# Shaping a nanobody against a TubC docking domain

How do you grip a surface that mixes long, charged side chains with small alanines and exposed backbone? Charged groups are costly to take out of water, alanines offer little to hold, and backbone hydrogen bonds demand precise geometry. That is the problem posed by our target, a TubC N-terminal docking domain-containing protein from Alphaproteobacteria.

Target sequence: MSVIDRIRAHGGEVIRDGHRFRLRRGRLSDDAVAWIAAHKREVMREVWPDFDDWEERAAIREFDGGQEREEAEREAYREVMERAPCF

Starting nanobody: EVQLVESGGGLVQPGRSLTLSCAASGFTVSEFLVTWYRQAPGKQRELVAFIWRTILYYADSVKGRFTISRDNAKNSIYLQMNSLRPEDTALYYCAAFPIDDGLIFGNPDYWGQGTQVTVSS

This is the structural model for those sequences.
Amino acid sequence: MSVIDRIRAHGGEVIRDGHRFRLRRGRLSDDAVAWIAAHKREVMREVWPDFDDWEERAAIREFDGGQEREEAEREAYREVMERAPCF
Amino acid sequence: EVQLVESGGGLVQPGRSLTLSCAASGFTVSEFLVTWYRQAPGKQRELVAFIWRTILYYADSVKGRFTISRDNAKNSIYLQMNSLRPEDTALYYCAAFPIDDGLIFGNPDYWGQGTQVTVSS
Repeated sequence: MSVIDRIRAHGGEVIRDGHRFRLRRGRLSDDAVAWIAAHKREVMREVWPDFDDWEERAAIREFDGGQEREEAEREAYREVMERAPCF
Repeated sequence: EVQLVESGGGLVQPGRSLTLSCAASGFTVSEFLVTWYRQAPGKQRELVAFIWRTILYYADSVKGRFTISRDNAKNSIYLQMNSLRPEDTALYYCAAFPIDDGLIFGNPDYWGQGTQVTVSS
């Protein structure tokens, strides 16, 4: 059972919001919420297949290109969402 | 206006201790999930520890050596770092996530500018 399936079984929901996600808590315990907070990358990978590509592009823009973090993340998001699918 | 200001970084020898502080204004720290991150040159940002309500979390690399705490009267979060190692060298910064319904888990809503910790002989 995926992490998303486990969240839904407790009345929760994960909603992708660009390069972030929102968590509707439902009946999730404090411990479950803390686990999700500690494993955000795993959750993002389940709801957004391009997450790792986005993260790499954002890092390149910020650290190699000198962009501020928020701009780097926004520009990387646009780049990923506007590119042609890979075969 | 929301601000997070880190302090307490410095140059220390291996095995020594430092205490980092994160002073918050514009919001109440007890209402947020507050996280310490670190980033060394050429490495990805690493989650170090967070505090939320009564729950504390530590990355495996720092568990047993670092302690996170919150002082609600000072609206501040602290990171006590003991038995420091050269691999703990990084820019340390705090970040805050809103909690309860509508939480966003990708990047935090608020970041500090960071405080440098350097551990070397």

Residues are numbered sequentially along each chain, without an antibody numbering scheme. Every structure here is a computer model, and every effect on binding is predicted from those models, not measured.

At the start, the nanobody's CDR3 loop pairs backbone to backbone with a target strand at Phe21 and Leu23, while CDR2 leans on the target helix carrying Asp30, Ala34 and Ala38. A script picks the swaps. Each mutant is made from, and compared with, the parent, meaning the best design so far.

1. What does R53N + I55F do in CDR2? Result: a predicted loss, so the starting design remains the parent. The binder's Arg53 forms a salt bridge with target Asp30, though it also sits near the like charge of target Arg25, and Ile55 rests on the target's Asp30 and Ala34. The mutant cannot be placed reliably. Losing the charge pair or adding a bulky ring could each be responsible.

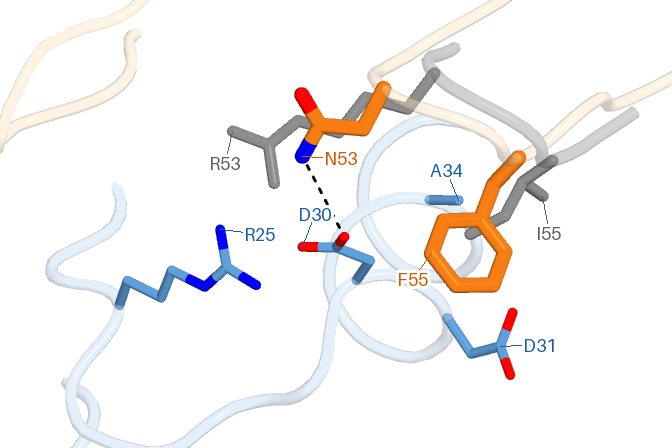
R53N + I55F near target Arg25, Asp30 and Ala34, with old side chains in gray, new ones in orange and target residues in blue. In every panel, a dashed line is a polar contact in that particular model; the description keeps to bonds found in a majority of the models.

2. How does D101P + P108Y fare in CDR3? Result: it comes out ahead in the prediction and becomes the parent. The binder's Pro108 only grazes target Arg20, whereas Tyr108 lies against target Arg69, and aromatic rings make good partners for arginine's flat end. Position 101 goes from marginal contact to nothing steady. The whole nanobody also shifts, bringing its Leu33 onto target Ala34 and its Phe50 onto target Trp35, so neither swap can take sole credit.

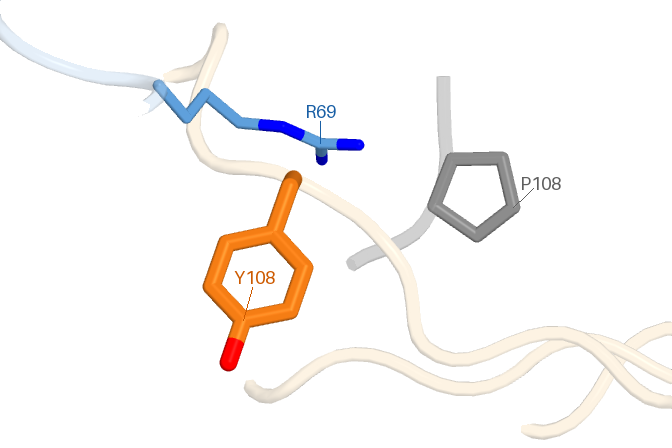
P108Y beside target Arg69, with the old binder overlaid on the new pose.

3. What about N107M, alone in CDR3? Result: a large predicted gain, and the swap is carried forward. The parent's Asn107 offers a backbone hydrogen bond to target Lys40. Met107 nestles among the target's Phe21, Lys40, Met44, Phe51 and Trp54, and its backbone bonds to target Arg41. The likely explanation is that a flexible, nonpolar side chain fills a largely hydrophobic pocket that a short amide leaves unused.

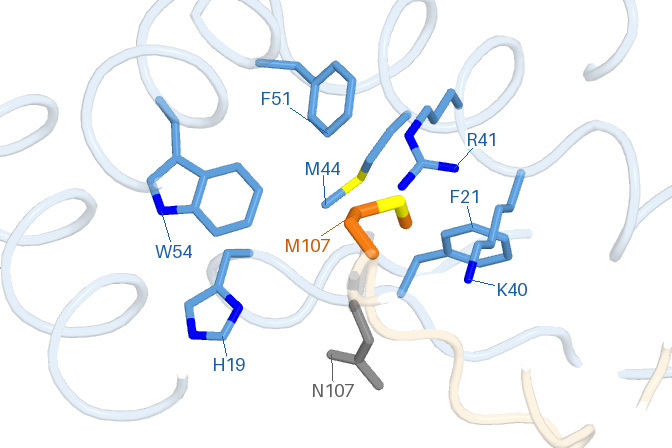
N107M among target Phe21, Met44, Phe51 and Trp54, with the old binder overlaid on the new pose.

4. What follows from the CDR3 pair L103V + Y110W? Result: the mutant is far less likely to bind, by the model, and is dropped. The binder's Leu103 pairs its backbone with target Leu23 and lies against that residue and Arg25, while Tyr110 has no lasting contact. No dependable arrangement emerges for the mutant. Shorter valine may fit the strand poorly, but the tryptophan cannot be ruled out.

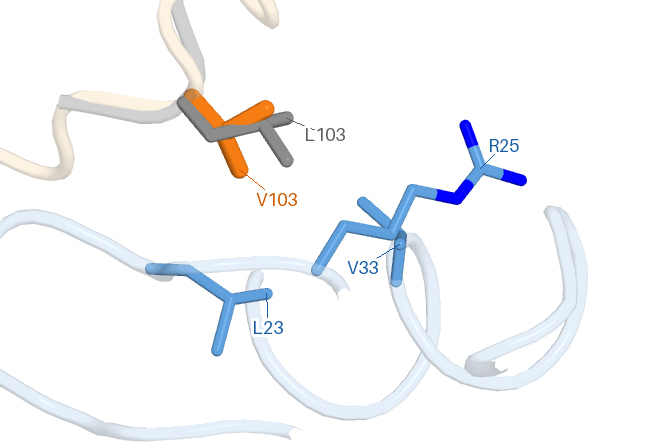
L103V beside target Leu23, Arg25 and Val33.

5. How does CDR3 take two threonines, I104T + Y108T? Result: the mutant comes out behind in the prediction. The binder's Ile104 spans target Arg20 and Arg22, but Thr104 reaches only Arg20. Thr108 still meets target Arg69, while the binder's Leu33 slips off target Ala38. Smaller side chains plausibly cover less of these long arginines.

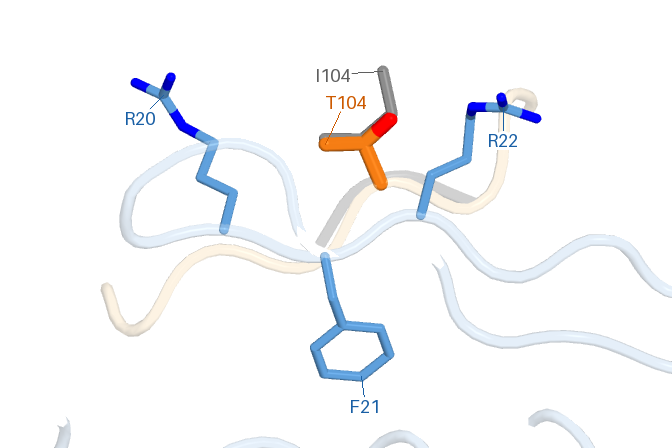
I104T beside target Arg20, Phe21 and Arg22.

6. What happens with F97A + D109N, near the two ends of CDR3? Result: the mutant is more likely to bind, by the model, and takes over as parent. The binder's Phe97 presses on target Ala37 and Lys40, whereas Ala97 hardly reaches the lysine. Asp109's salt bridges to target Lys40 and Arg41 give way to a hydrogen bond from Asn109 to Lys40. The binder's Tyr108 gains a backbone bond to that lysine, while Met107 loses its own to Arg41. Removing the ring may let the loop settle differently, though the swaps are not tested separately.

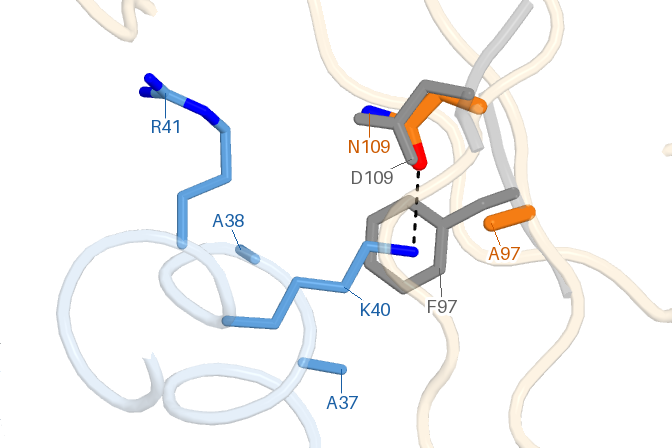
F97A + D109N near target Ala37, Lys40 and Arg41.

7. Where does I99L + N109S, also in CDR3, leave the design? Result: behind in the prediction, so the parent stays. The binder's Ile99 touches target Ala34 and Ala37, and Leu99 trades Ala34 for Val33. Ser109 scarcely reaches target Lys40, giving up the asparagine's hydrogen bond. That may be the cost, and a new bond from the binder's Tyr108 to target Arg69 does not rescue the mutant.

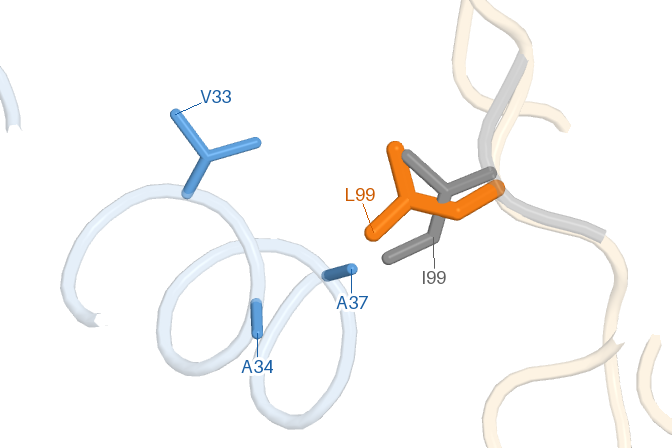
I99L beside target Val33, Ala34 and Ala37.

8. What does L33H do in CDR1? Result: a large predicted loss. The binder's Leu33 covers target Ala37 and Ala38, but His33 only brushes Ala37 and Lys40. The binder's Ile99 also leaves Ala37, and its Tyr108 loses the backbone bond to Lys40. Alanine methyl groups offer a polar ring no hydrogen bonds, which probably explains the preference for leucine.

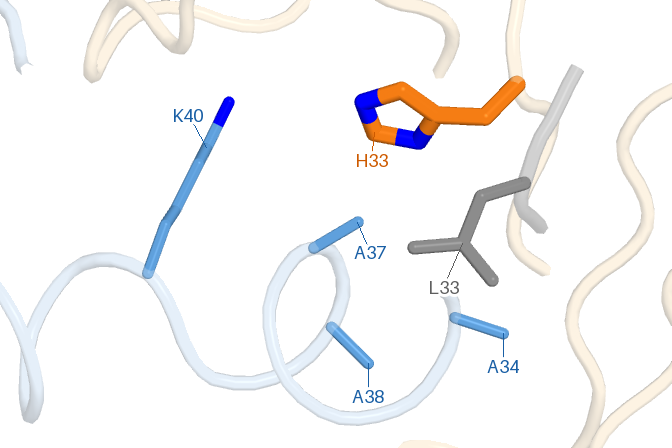
L33H near target Ala37, Ala38 and Lys40.

9. How about V34I + M107N, in CDR1 and CDR3? Result: this mutant falls far behind in the prediction. Binder position 34 makes no consistent contact with either side chain. Asn107 gives up methionine's pocket and merely skims target Arg20 and Lys40. Since mutant 3 isolates the reverse swap, the emptied pocket is the likeliest cause.

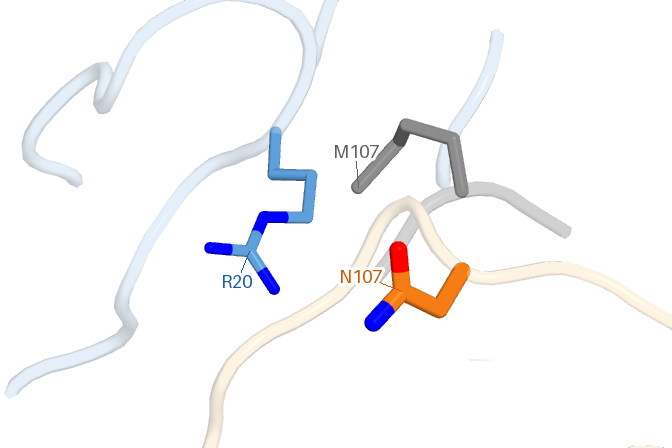
M107N near target Arg20, with the old binder overlaid on the new pose.

10. What comes of I55N + Y110G, in CDR2 and CDR3? Result: the mutant is less likely to bind, by the model. The binder's Asn55 sits against target Asp30 and Asp31 just as Ile55 does, and position 110 has no steady partner before or after. The contacts do not explain this loss.

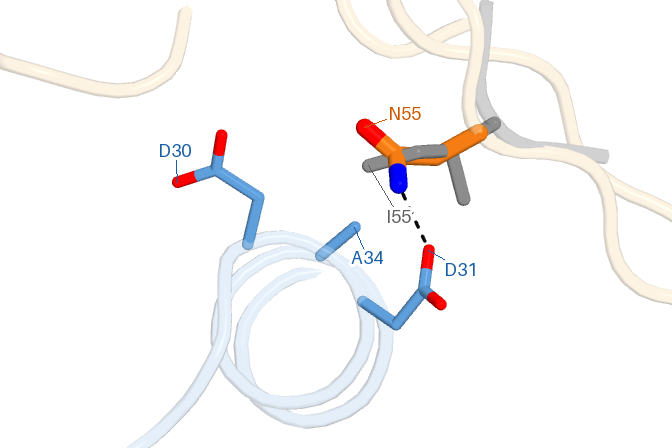
I55N beside target Asp30, Asp31 and Ala34.

11. What is the effect of F105S in the middle of CDR3? Result: a large predicted loss. The binder's Phe105 bonds backbone to backbone with target Phe21 and fits against the target's Phe21, Leu23 and Ala37, linking strand and helix. With serine, the model finds no trustworthy placement. Serine has the same backbone groups, so the ring probably helps hold the pairing in place.

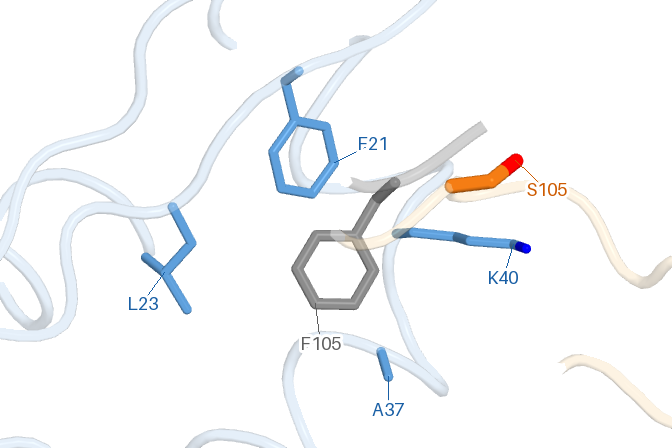
F105S near target Phe21, Leu23 and Ala37, with the mutant overlaid on the parent's pose.

12. And Y110Q, at the end of CDR3? Result: essentially a tie in the prediction, and the parent is kept. Neither Tyr110 nor Gln110 holds a contact with the target. The binder seems not to need this ring, although that does not show that tryptophan or glycine is harmless here.

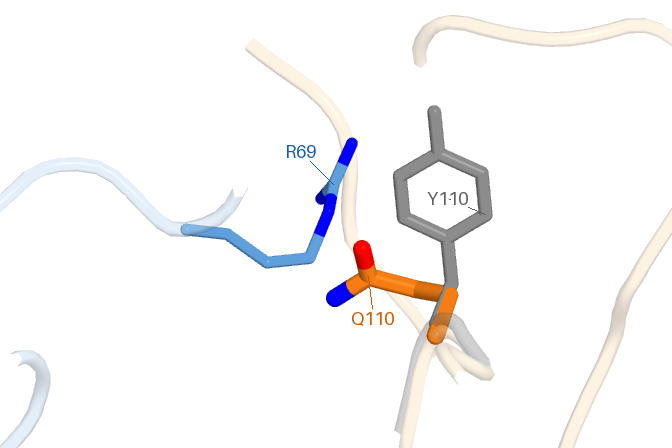
Y110Q shown with target Arg69.

13. How do the aromatic swaps F32Y + W52Y fare in CDR1 and CDR2? Result: about level in the prediction, so neither is adopted. Binder position 32 has no regular contact either way. Tyr52 rests on target Ala34 as Trp52 does, and the binder's Ile55 joins it there. A smaller ring appears sufficient to cover an alanine.

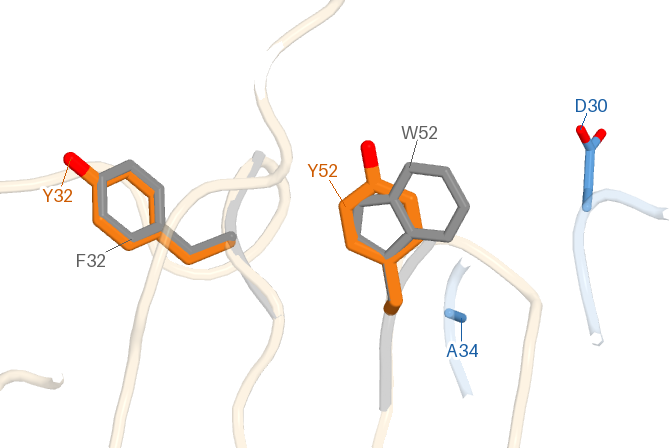
F32Y + W52Y shown with target Asp30 and Ala34.

14. What does Y57V + M107F bring to CDR2 and CDR3? Result: a design far less likely to bind, by the model. The binder's Phe107 touches the same pocket residues as Met107. Val57 meets target Ala38 in place of Tyr57's partner, Trp35, and the binder's Phe50 loses that tryptophan too. Uncovering Trp35 may be costly, or a rigid ring may fit the pocket badly, and this mutant cannot tell us which.

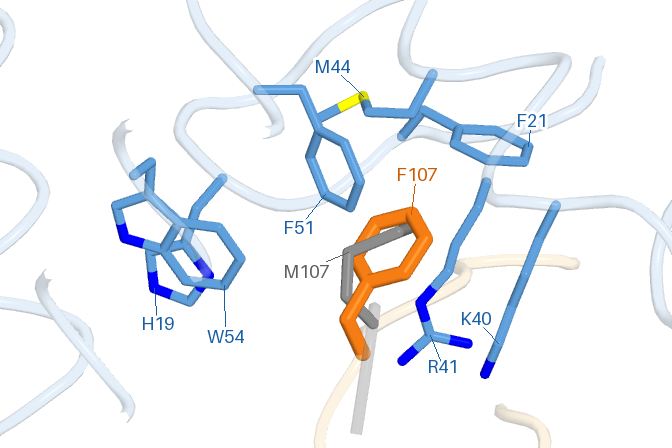
M107F among target Phe21, Met44, Phe51 and Trp54.

15. What if the only swap is M107P, in CDR3? Result: a predicted loss. The binder's Pro107 keeps contact with target Phe51 and Trp54 but lets go of Phe21, Lys40, Arg41 and Met44. The binder's Tyr108 adds a hydrogen bond to target Arg69. Compact, nonpolar proline seems to fill only part of the pocket, consistent with a milder setback than in mutant 9.

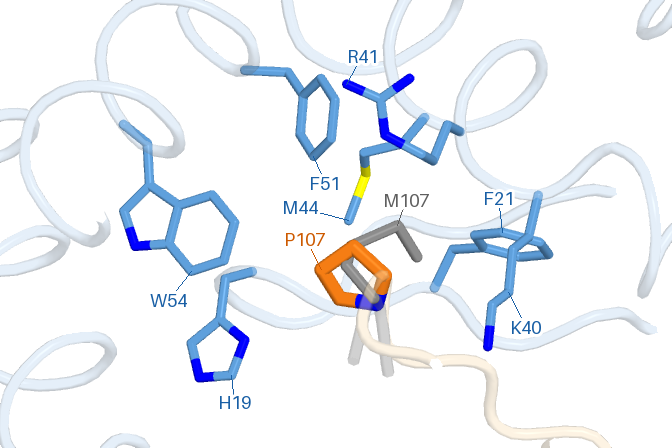
M107P shown with target Phe21, Met44, Phe51 and Trp54.

16. How does Y57F + A97G play out in CDR2 and CDR3? Result: it comes out far behind in the prediction. In the parent, Tyr57 leans on target Trp35 and Ala97 just grazes target Lys40. The mutant sheds only a hydroxyl and a methyl, yet has no convincing docked position. Glycine may loosen the base of CDR3, or the hydroxyl may matter, but the contacts do not settle it.

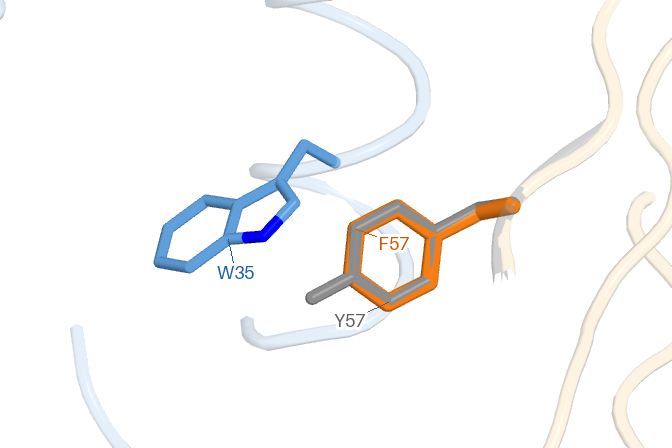
Y57F beside target Trp35, with the mutant overlaid on the parent's pose.

17. What about I99T + G106P within CDR3? Result: the predicted loss is large. The binder's Thr99 loses isoleucine's hold on target Ala34 and Ala37. Pro106 keeps glycine's backbone bond to target Lys40 and adds contact with target Arg20, while the binder's Met107 parts from target Arg41. Both a less covered helix and a stiffened loop could contribute.

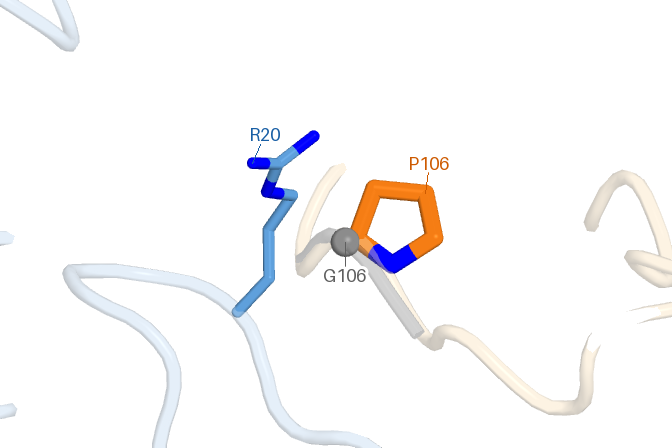
G106P beside target Arg20.

18. How does CDR3 respond to L103D + Y108F? Result: by the model, binding is much less likely. The binder's Phe108 preserves tyrosine's contacts with target Lys40 and Arg69. Asp103 keeps leucine's backbone pairing and contact with target Leu23 but loses target Arg25, forming no salt bridge despite the opposite charge. Placing a carboxylate against leucine may be the penalty, though the missing hydroxyl at 108 is not tested alone.

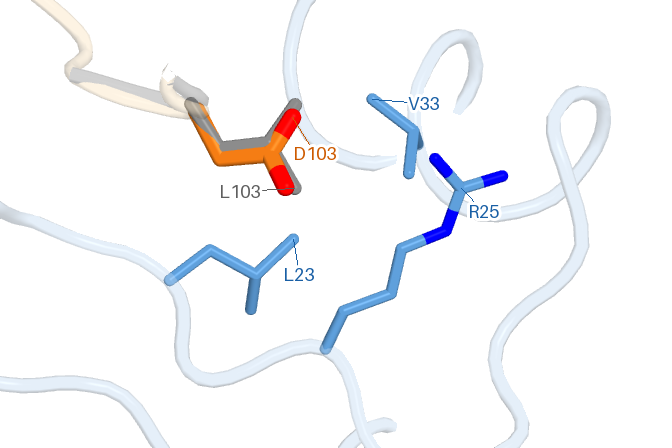
L103D beside target Leu23, Arg25 and Val33.

19. What does F50I + L103F do across CDR2 and CDR3? Result: a large predicted loss. The binder's Phe50 covers target Ala34, Trp35 and Ala38, whereas Ile50 meets Ala37 and Ala38. Phe103 loses leucine's backbone pairing and only skims target Arg22 and Leu23. The nanobody shifts, suggesting that its grip on both helix and strand is disturbed, though either swap could drive that.

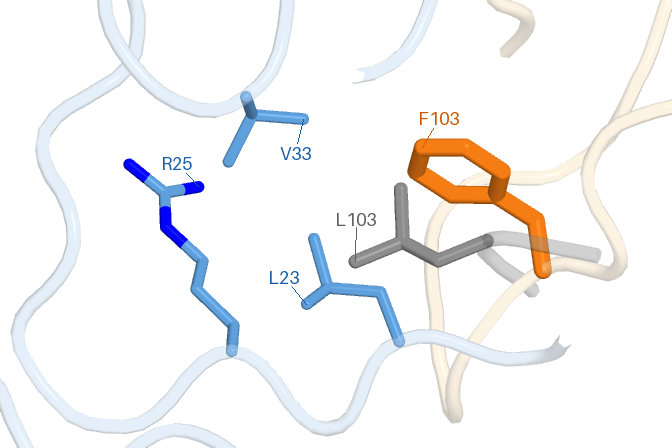
L103F shown with target Leu23, Arg25 and Val33.

The best design overall is mutant 6, which carries F97A + D101P + N107M + P108Y + D109N. It comes out far ahead of the starting nanobody in the prediction, and its interface is modelled with confidence.

Final nanobody: EVQLVESGGGLVQPGRSLTLSCAASGFTVSEFLVTWYRQAPGKQRELVAFIWRTILYYADSVKGRFTISRDNAKNSIYLQMNSLRPEDTALYYCAAAPIDPGLIFGMYNYWGQGTQVTVSS

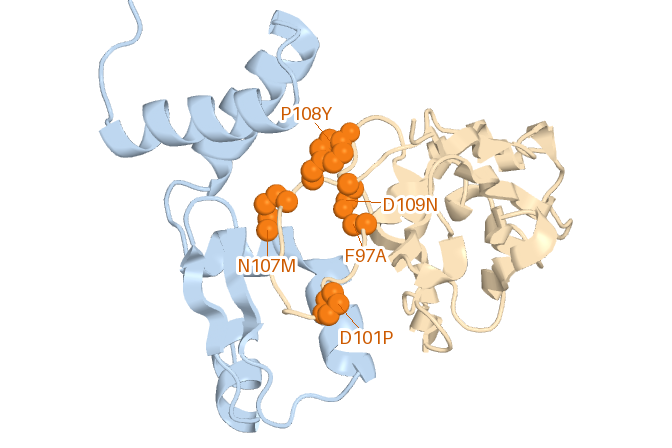
The final complex, with the target in pale blue, the binder in pale orange and side chains that differ from the start as orange spheres.

So what does this target want from a binder? The predictions favor a long, flexible, nonpolar side chain at binder position 107, where methionine reaches the target's Phe21, Met44, Phe51 and Trp54. They also favor an aromatic Phe105 between the target's strand and helix, and an aliphatic Leu33 over its Ala37 and Ala38. Single swaps support each of these preferences.

Paired swaps give more tentative support for the rest. The binder's nonpolar Leu103 and Ile104 line the target strand, its Ile99 covers the helix alanines, and the rings of Phe50 and Tyr57 meet target Trp35. The binder's Tyr108 lies against target Arg69, while Asn109 and the backbone of Gly106 and Tyr108 hydrogen-bond to target Lys40. A salt bridge to that lysine appears dispensable, at least with alanine at binder position 97. There is room for tyrosine at binder positions 32 and 52, and for glutamine at 110.

The predictions weigh against putting polar side chains on the nonpolar patches, leaving the pocket partly filled, and disturbing the backbone pairing along the strand. For all the charge on this target, they favor a binder that covers its hydrophobic surfaces closely and meets its Lys40 with neutral hydrogen-bonding groups.